Q: The target is a putative ABC-type ATPase from Marinimicrobium: MTTSLSDSTPRPTVILLVGGNGAGKSTFYQKYLAHRQIPFLNADVLARELWPDDPEVHSYEAMRLVERSRHLALAQKRSFCFETVFSHPSKLDFIREAKRAGYAVEIYAIHLVSPELNRMRIEQRVHEGGHSVPAEKIAPRIERSLQQLVNVIPIVDQTLLIDNSYADNPFRVQARFRSDVLIDSHMASESWVKSVIETVRYNRRSRS

The starting minibinder is: MSRRELLERVRRFIARLKRERGDNWYAALREVARIIRKELASSPGLSREEKDELILEVMEIFFDVFSE

Modelled complex:
Amino acid sequence: MTTSLSDSTPRPTVILLVGGNGAGKSTFYQKYLAHRQIPFLNADVLARELWPDDPEVHSYEAMRLVERSRHLALAQKRSFCFETVFSHPSKLDFIREAKRAGYAVEIYAIHLVSPELNRMRIEQRVHEGGHSVPAEKIAPRIERSLQQLVNVIPIVDQTLLIDNSYADNPFRVQARFRSDVLIDSHMASESWVKSVIETVRYNRRSRS
Amino acid sequence: MSRRELLERVRRFIARLKRERGDNWYAALREVARIIRKELASSPGLSREEKDELILEVMEIFFDVFSE
């Protein structure tokens, strides 16, 4: 079965890594997803390649090019992965477009116990040459991201809720959904995870 | 060499990459990015603004070719 003719035309997949800045999205890809050989469309990488002397100056252009790359991949039925804070509803529209094009969509939602931890990790990353994010935008973007997450769970194929707050136990899977059906939550201990689960369950009951 | 002649050469190169590496389109994108960076590093007669505009024009050509 796994070597049948269906393997020659596999269903294309979009993998989204979602969560606040500093949550560890790129690290998660490198550690756990890179083996899948699905390209990670990353604006920071492209900016450093195109503008190595001042990549931060060109971050907007790099983000536009990555957006163009996502639409190209979608039109060509190619699998890809990207990361986003997921705070703007336009990404939900993109996901709907991918589903209409026949894509499987997988979400890895990676969050920290508090926005203060995000800020601290961003500061460490800036010290090591990474990009800065205005501190006042961190918490509101995380809240919007969680709001968008509960809206997207019903329309995607799989969602994993992942805590990355603890250096000695990184990337703890807290819950797994198949569409809006909760498959596994035995490790769920974080309040944001419980809130997402409750909201998804409430929304499911509200659909007749 | 004129800007138009350069961009025509770039288009032919990108079309060749599409034929050779179409399945690895994102690797092709990154290869084009590395090549344009190398070429611009060896072009002391261009201002920073001119180099930035050329980079974006090359990326537009990439998307045109790979969209066909």

A: Every structure and binding outcome here comes from a prediction model, not from measurement.

Q: What does Phe66→Leu do in the binder's third helix?

A: Predicted binding is reduced. Phe66 rests against target Leu72, and its backbone hydrogen-bonds to Gln76. The variant cannot be placed reliably, so the cause is uncertain, though leucine may cover this spot less well than a ring.

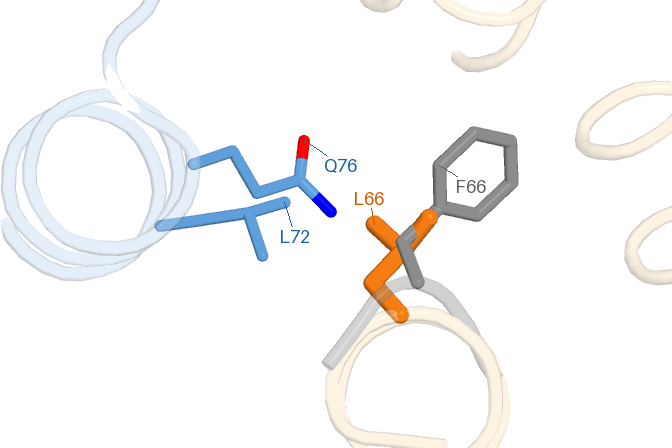
Phe66→Leu overlaid on the parent's pose near Leu72 and Gln76, with the old side chain gray, the new orange and target residues blue. The close-ups each come from a single predicted structure, whose polar contacts are dashed; only those that persist from model to model count as bonds in the text.

Q: What about Asp23→Asn, Arg30→Leu and Met59→Phe together?

A: They bring a predicted loss. Neutralizing the binder's loop residue 23 and second-helix residue 30 removes salt bridges to target Arg78 and Glu49. Phe59 meets target Leu46 instead of Leu50 and Leu65. Lost charge pairing is a plausible cause, but no substitution is isolated.

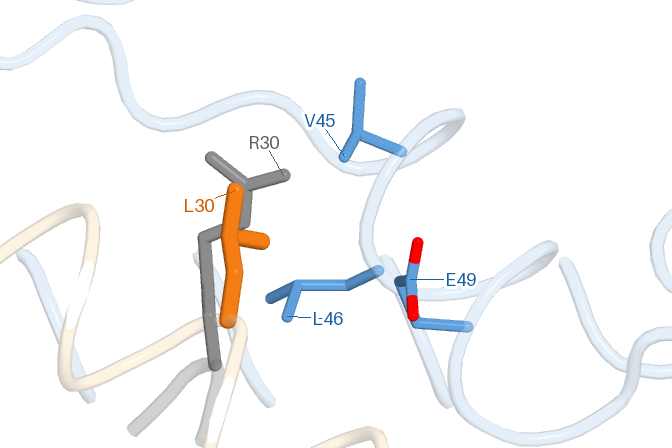
Arg30→Leu with target Val45, Leu46 and Glu49.

Q: And Arg37→Gln, in the second helix?

A: Predicted binding is improved, making this variant the parent. Arginine hydrogen-bonds to the backbone of target Glu49. Glutamine bonds to the backbone of Leu50 instead and lies against that residue, while still touching Pro52. The shorter, neutral side chain seems to fit more closely.

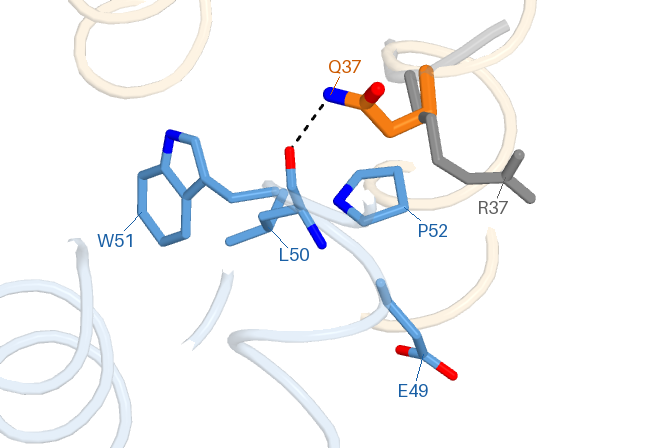
Arg37→Gln with target Glu49, Leu50, Trp51 and Pro52.

Q: How does Trp25→Asn fare, in the same helix?

A: It is expected to hurt badly. Tryptophan covers target Leu41, Ser69, Leu72, Ala73 and Arg78. With asparagine the binder shifts pose, and the residue hydrogen-bonds to target Tyr29 and the backbone of Ile38 and Phe40. A small polar group probably cannot hold the original, largely nonpolar patch.

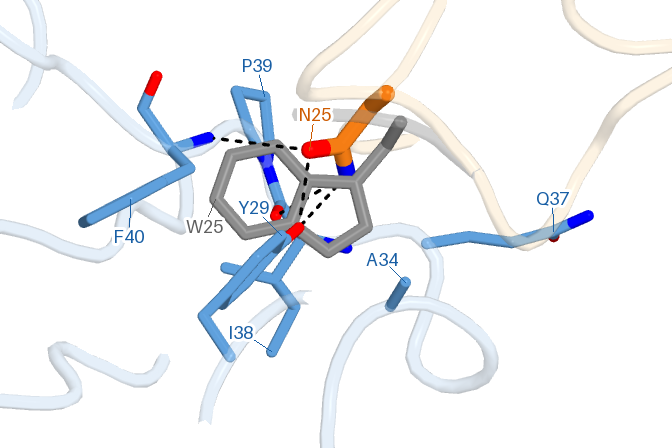
Trp25→Asn near target Tyr29, Ile38, Pro39 and Phe40, with the old binder overlaid on the new pose.

Q: What comes of Tyr26→Met, Arg30→Glu and Arg48→His?

A: The model makes this variant less likely to bind. Met26 keeps tyrosine's contacts with target Pro39 and Leu41 but loses a hydrogen bond to the Phe40 backbone. Glu30 puts a negative charge beside target Glu49, replacing a salt bridge, and His48 gives up the bridge to target Asp54. Any of these could contribute.

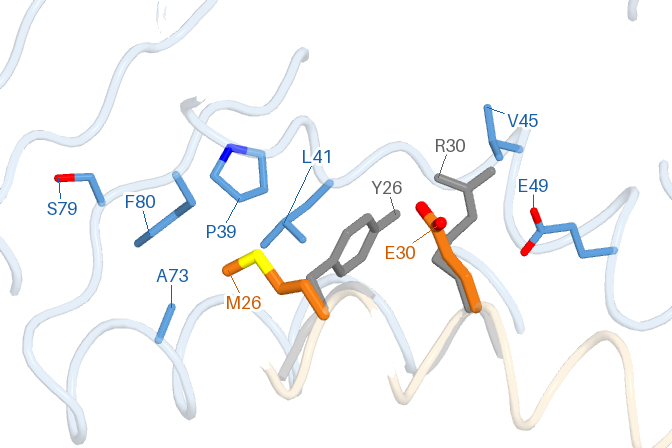
Tyr26→Met and Arg30→Glu with target residues including Pro39, Leu41 and Glu49.

Q: And Asp23→Ile, Leu29→Val and Phe63→Ala?

A: The predicted loss is large, and the variant has no dependable placement. In the parent, Asp23 touches target Arg78, Leu29 grazes Ser69, and Phe63 covers Arg68, Ser69 and Leu72. Removing that ring may leave a gap, though the other substitutions could share the blame.

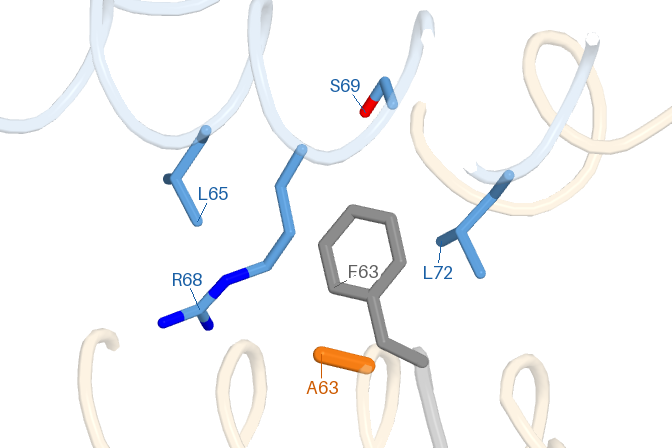
Phe63→Ala with target Leu65, Arg68, Ser69 and Leu72.

Q: What happens with Trp25→Ile and Phe63→His?

A: The pair is predicted to stabilize the complex, and both carry forward. Ile25 covers less than tryptophan but retains target Ser69 and Leu72, suggesting that a smaller side chain can serve if it is hydrophobic. His63 keeps phenylalanine's contacts and adds hydrogen bonds to target Ser69 and the Leu65 backbone. A polar ring seems to suit this mixed surface, although the two effects cannot be separated.

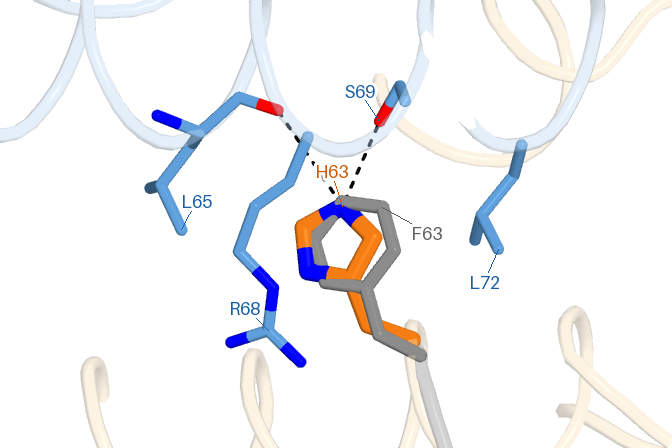
Phe63→His with target Leu65, Arg68, Ser69 and Leu72.

Q: What about Phe13→Tyr, Ile55→Thr and Leu56→Phe?

A: Predicted binding is essentially unchanged, so the parent stays. Binder position 13, in the first helix, makes no lasting target contact either way. In the third helix, Thr55 loses target Leu50 while Phe56 gains Glu61, and both still touch Trp51. These small changes may offset each other.

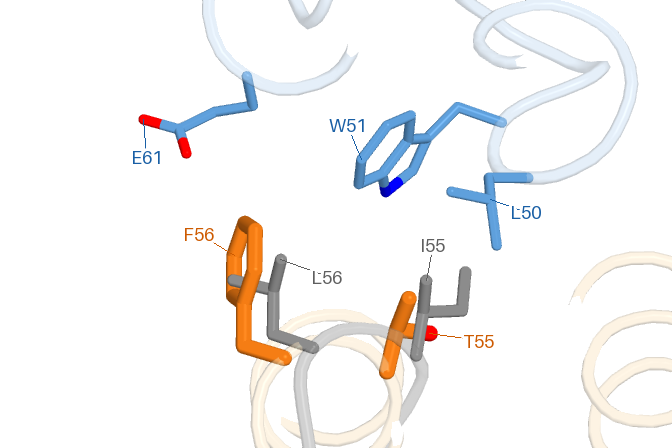
Ile55→Thr and Leu56→Phe with target Leu50, Trp51 and Glu61.

Q: And Ile36→Tyr, in the second helix?

A: It is expected to hurt. Both side chains only brush target Leu50, so direct contact explains little. However, binder Asp52 and Leu56 lose hold of target Trp51, and Ala33 of Glu49, hinting that the bulky ring disturbs how the helices sit.

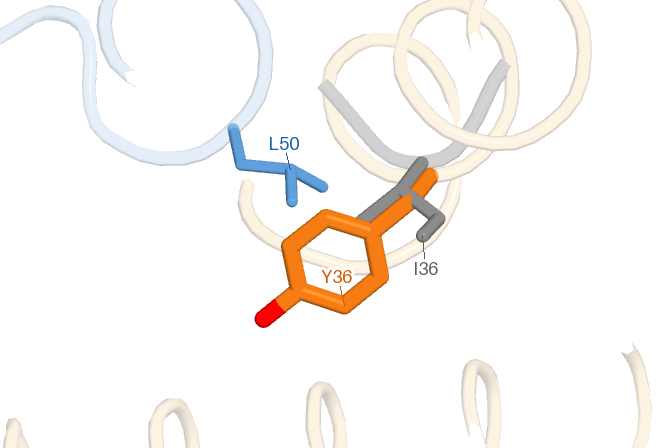
Ile36→Tyr with target Leu50.

Q: What do Arg30→Glu and Ile36→Ser do?

A: They are predicted to destabilize the complex. Glu30 again swaps the salt bridge with target Glu49 for like charges at close range. Ser36 loses isoleucine's faint contact with target Leu50, and binder Gln37 lets go of Leu50 too. Repulsion and lost hydrophobic support are both plausible causes.

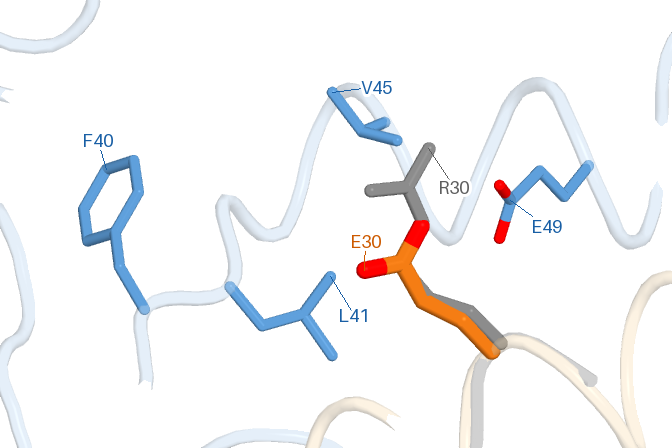
Arg30→Glu with target Phe40, Leu41, Val45 and Glu49.

Q: How about Asp52→Phe and Met59→His, in the third helix?

A: Predicted binding is sharply reduced, leaving the pose uncertain. In the parent, Asp52 hydrogen-bonds to target Trp51, and Met59 nestles against Leu50 and Leu65. Phenylalanine's side chain cannot form such a bond, and polar histidine is probably a poor match for two leucines.

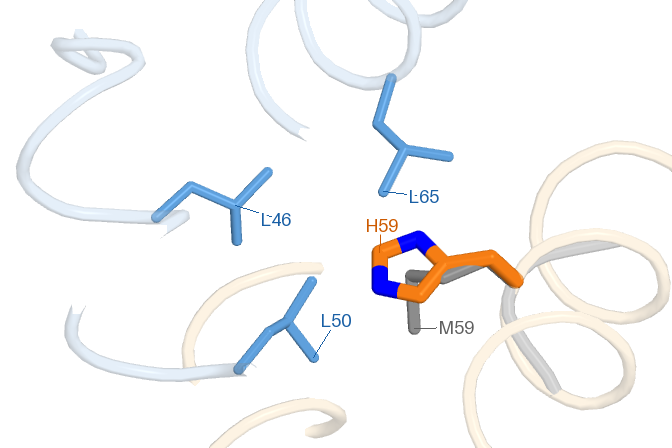
Met59→His overlaid on the parent's pose, with target Leu46, Leu50 and Leu65.

Q: And Tyr26→Phe, Ala33→Lys and Ile55→Thr?

A: They give a predicted gain and form the new parent. Without the hydroxyl, Phe26 keeps target Pro39 and Leu41 but trades Phe40 and Ser69 for Ala73, Arg78 and Phe80, a mostly nonpolar setting. Lys33 loses alanine's contact with target Leu50 but forms a salt bridge with Glu49. Thr55 touches target Leu50 and Trp51, as isoleucine does. The reseated ring and new charge pair are likely contributors, though neither is tested alone.

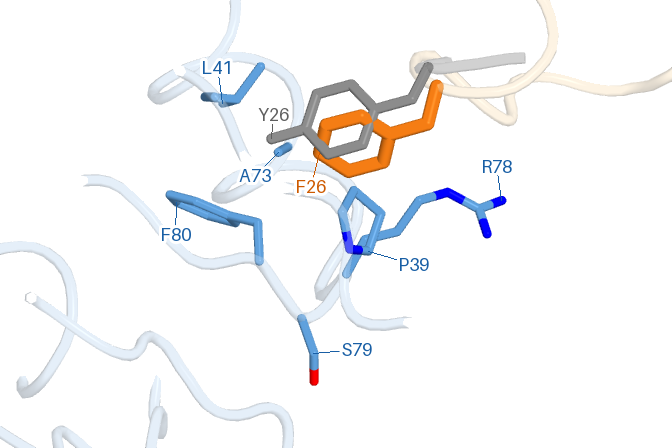
Tyr26→Phe with target Pro39, Leu41, Ala73, Arg78 and Phe80, the old binder overlaid on the new pose.

Q: What does Arg48→Lys do?

A: Predicted binding holds steady, and the parent is retained. Both side chains form a salt bridge with target Asp54, so either positive group appears to serve.

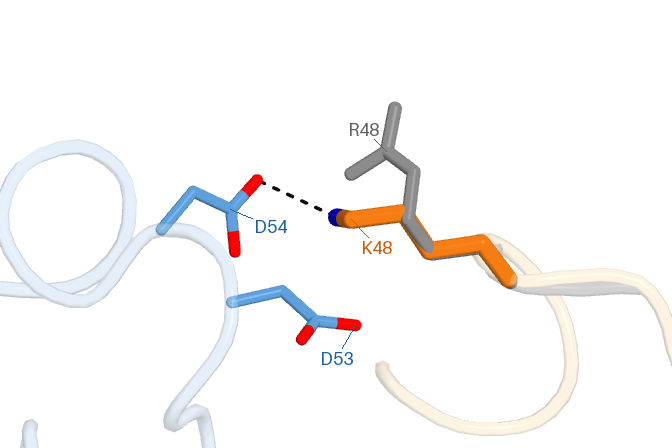
Arg48→Lys with target Asp53 and Asp54.

Q: And Gln37→Lys with Leu56→Phe?

A: The model sees no real change, and neither is kept. Gln37 now only skims target Glu49, and lysine finds no stable partner. Phe56 touches target Trp51, Glu61 and Leu65, just like leucine. Extra salt bridges to target Asp53 and Arg68 appear elsewhere without evident benefit.

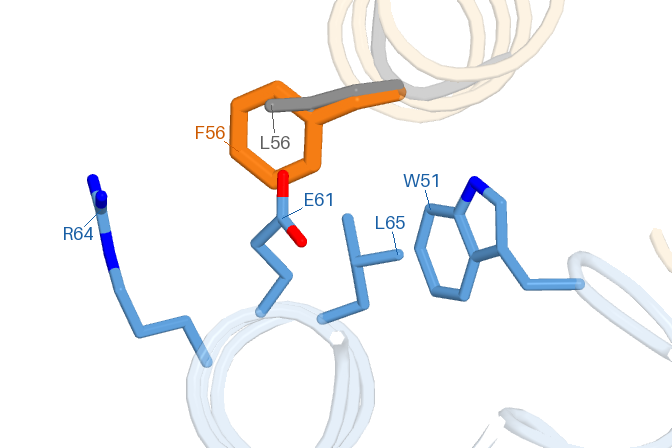
Leu56→Phe with target Trp51, Glu61, Arg64 and Leu65.

Q: What about Asn24→Glu and Ile36→Val?

A: Predicted binding stays about level, so the parent stands. In the binder's loop, Asn24 lies against target Arg78, whereas glutamate hardly reaches it and neighboring Asp23 loses its salt bridge there. Val36 contacts target Leu50 more fully than isoleucine, perhaps compensating.

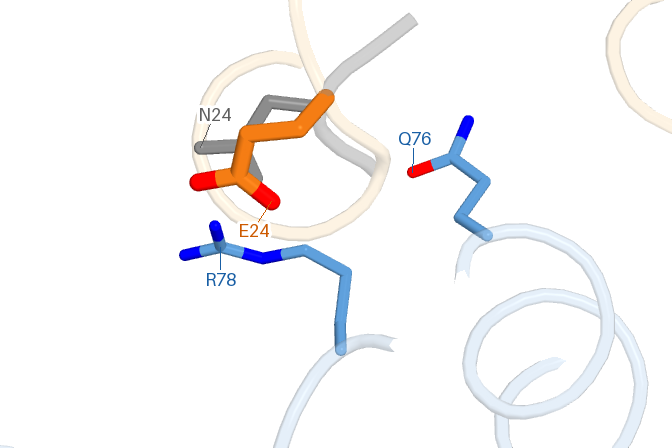
Asn24→Glu with target Gln76 and Arg78.

Q: Which design is best overall?

A: The one carrying Trp25→Ile, Tyr26→Phe, Ala33→Lys, Arg37→Gln, Ile55→Thr and Phe63→His. Its predicted binding is greatly improved over the start, with a confidently modelled interface: MSRRELLERVRRFIARLKRERGDNIFAALREVKRIIQKELASSPGLSREEKDELTLEVMEIFHDVFSE

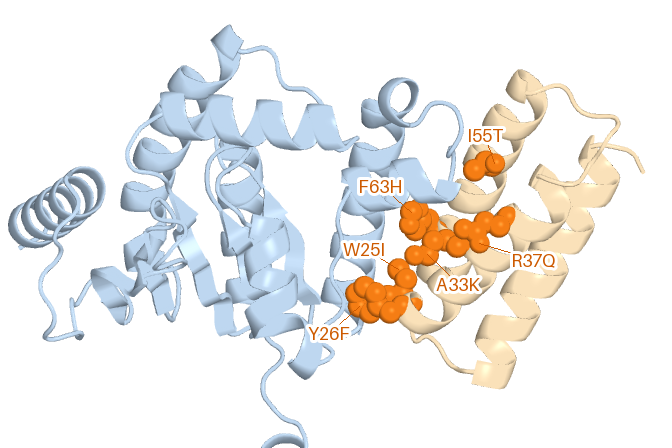
The final complex, with the target pale blue, the binder pale orange and side chains that differ from the start as orange spheres.

Q: What does this target want from a binder?

A: The predictions favor hydrophobic side chains on two patches. Binder Ile25 and Phe26 cover the one around target Leu41, Leu72, Ala73 and Phe80. Met59 and Leu56, with Thr55 alongside, cover target Leu50, Trp51 and Leu65. At binder position 63, a ring that can hydrogen-bond to target Ser69 fits well, as does a polar residue at 52 beside target Trp51 and His58.

Around these, they favor complementary charges: binder Asp23 and Asp64 facing target Arg78 and Arg68, Lys33 facing Glu49, and arginine or lysine at 48 facing Asp54. They also favor keeping binder Arg30, Phe66 and a compact hydrophobic residue at 36.

They disfavor a small polar residue at binder position 25 and a bulky ring at 36. Judging only from combined substitutions, they also argue against an acid at 30, replacing Met59, phenylalanine at 52 and alanine at 63.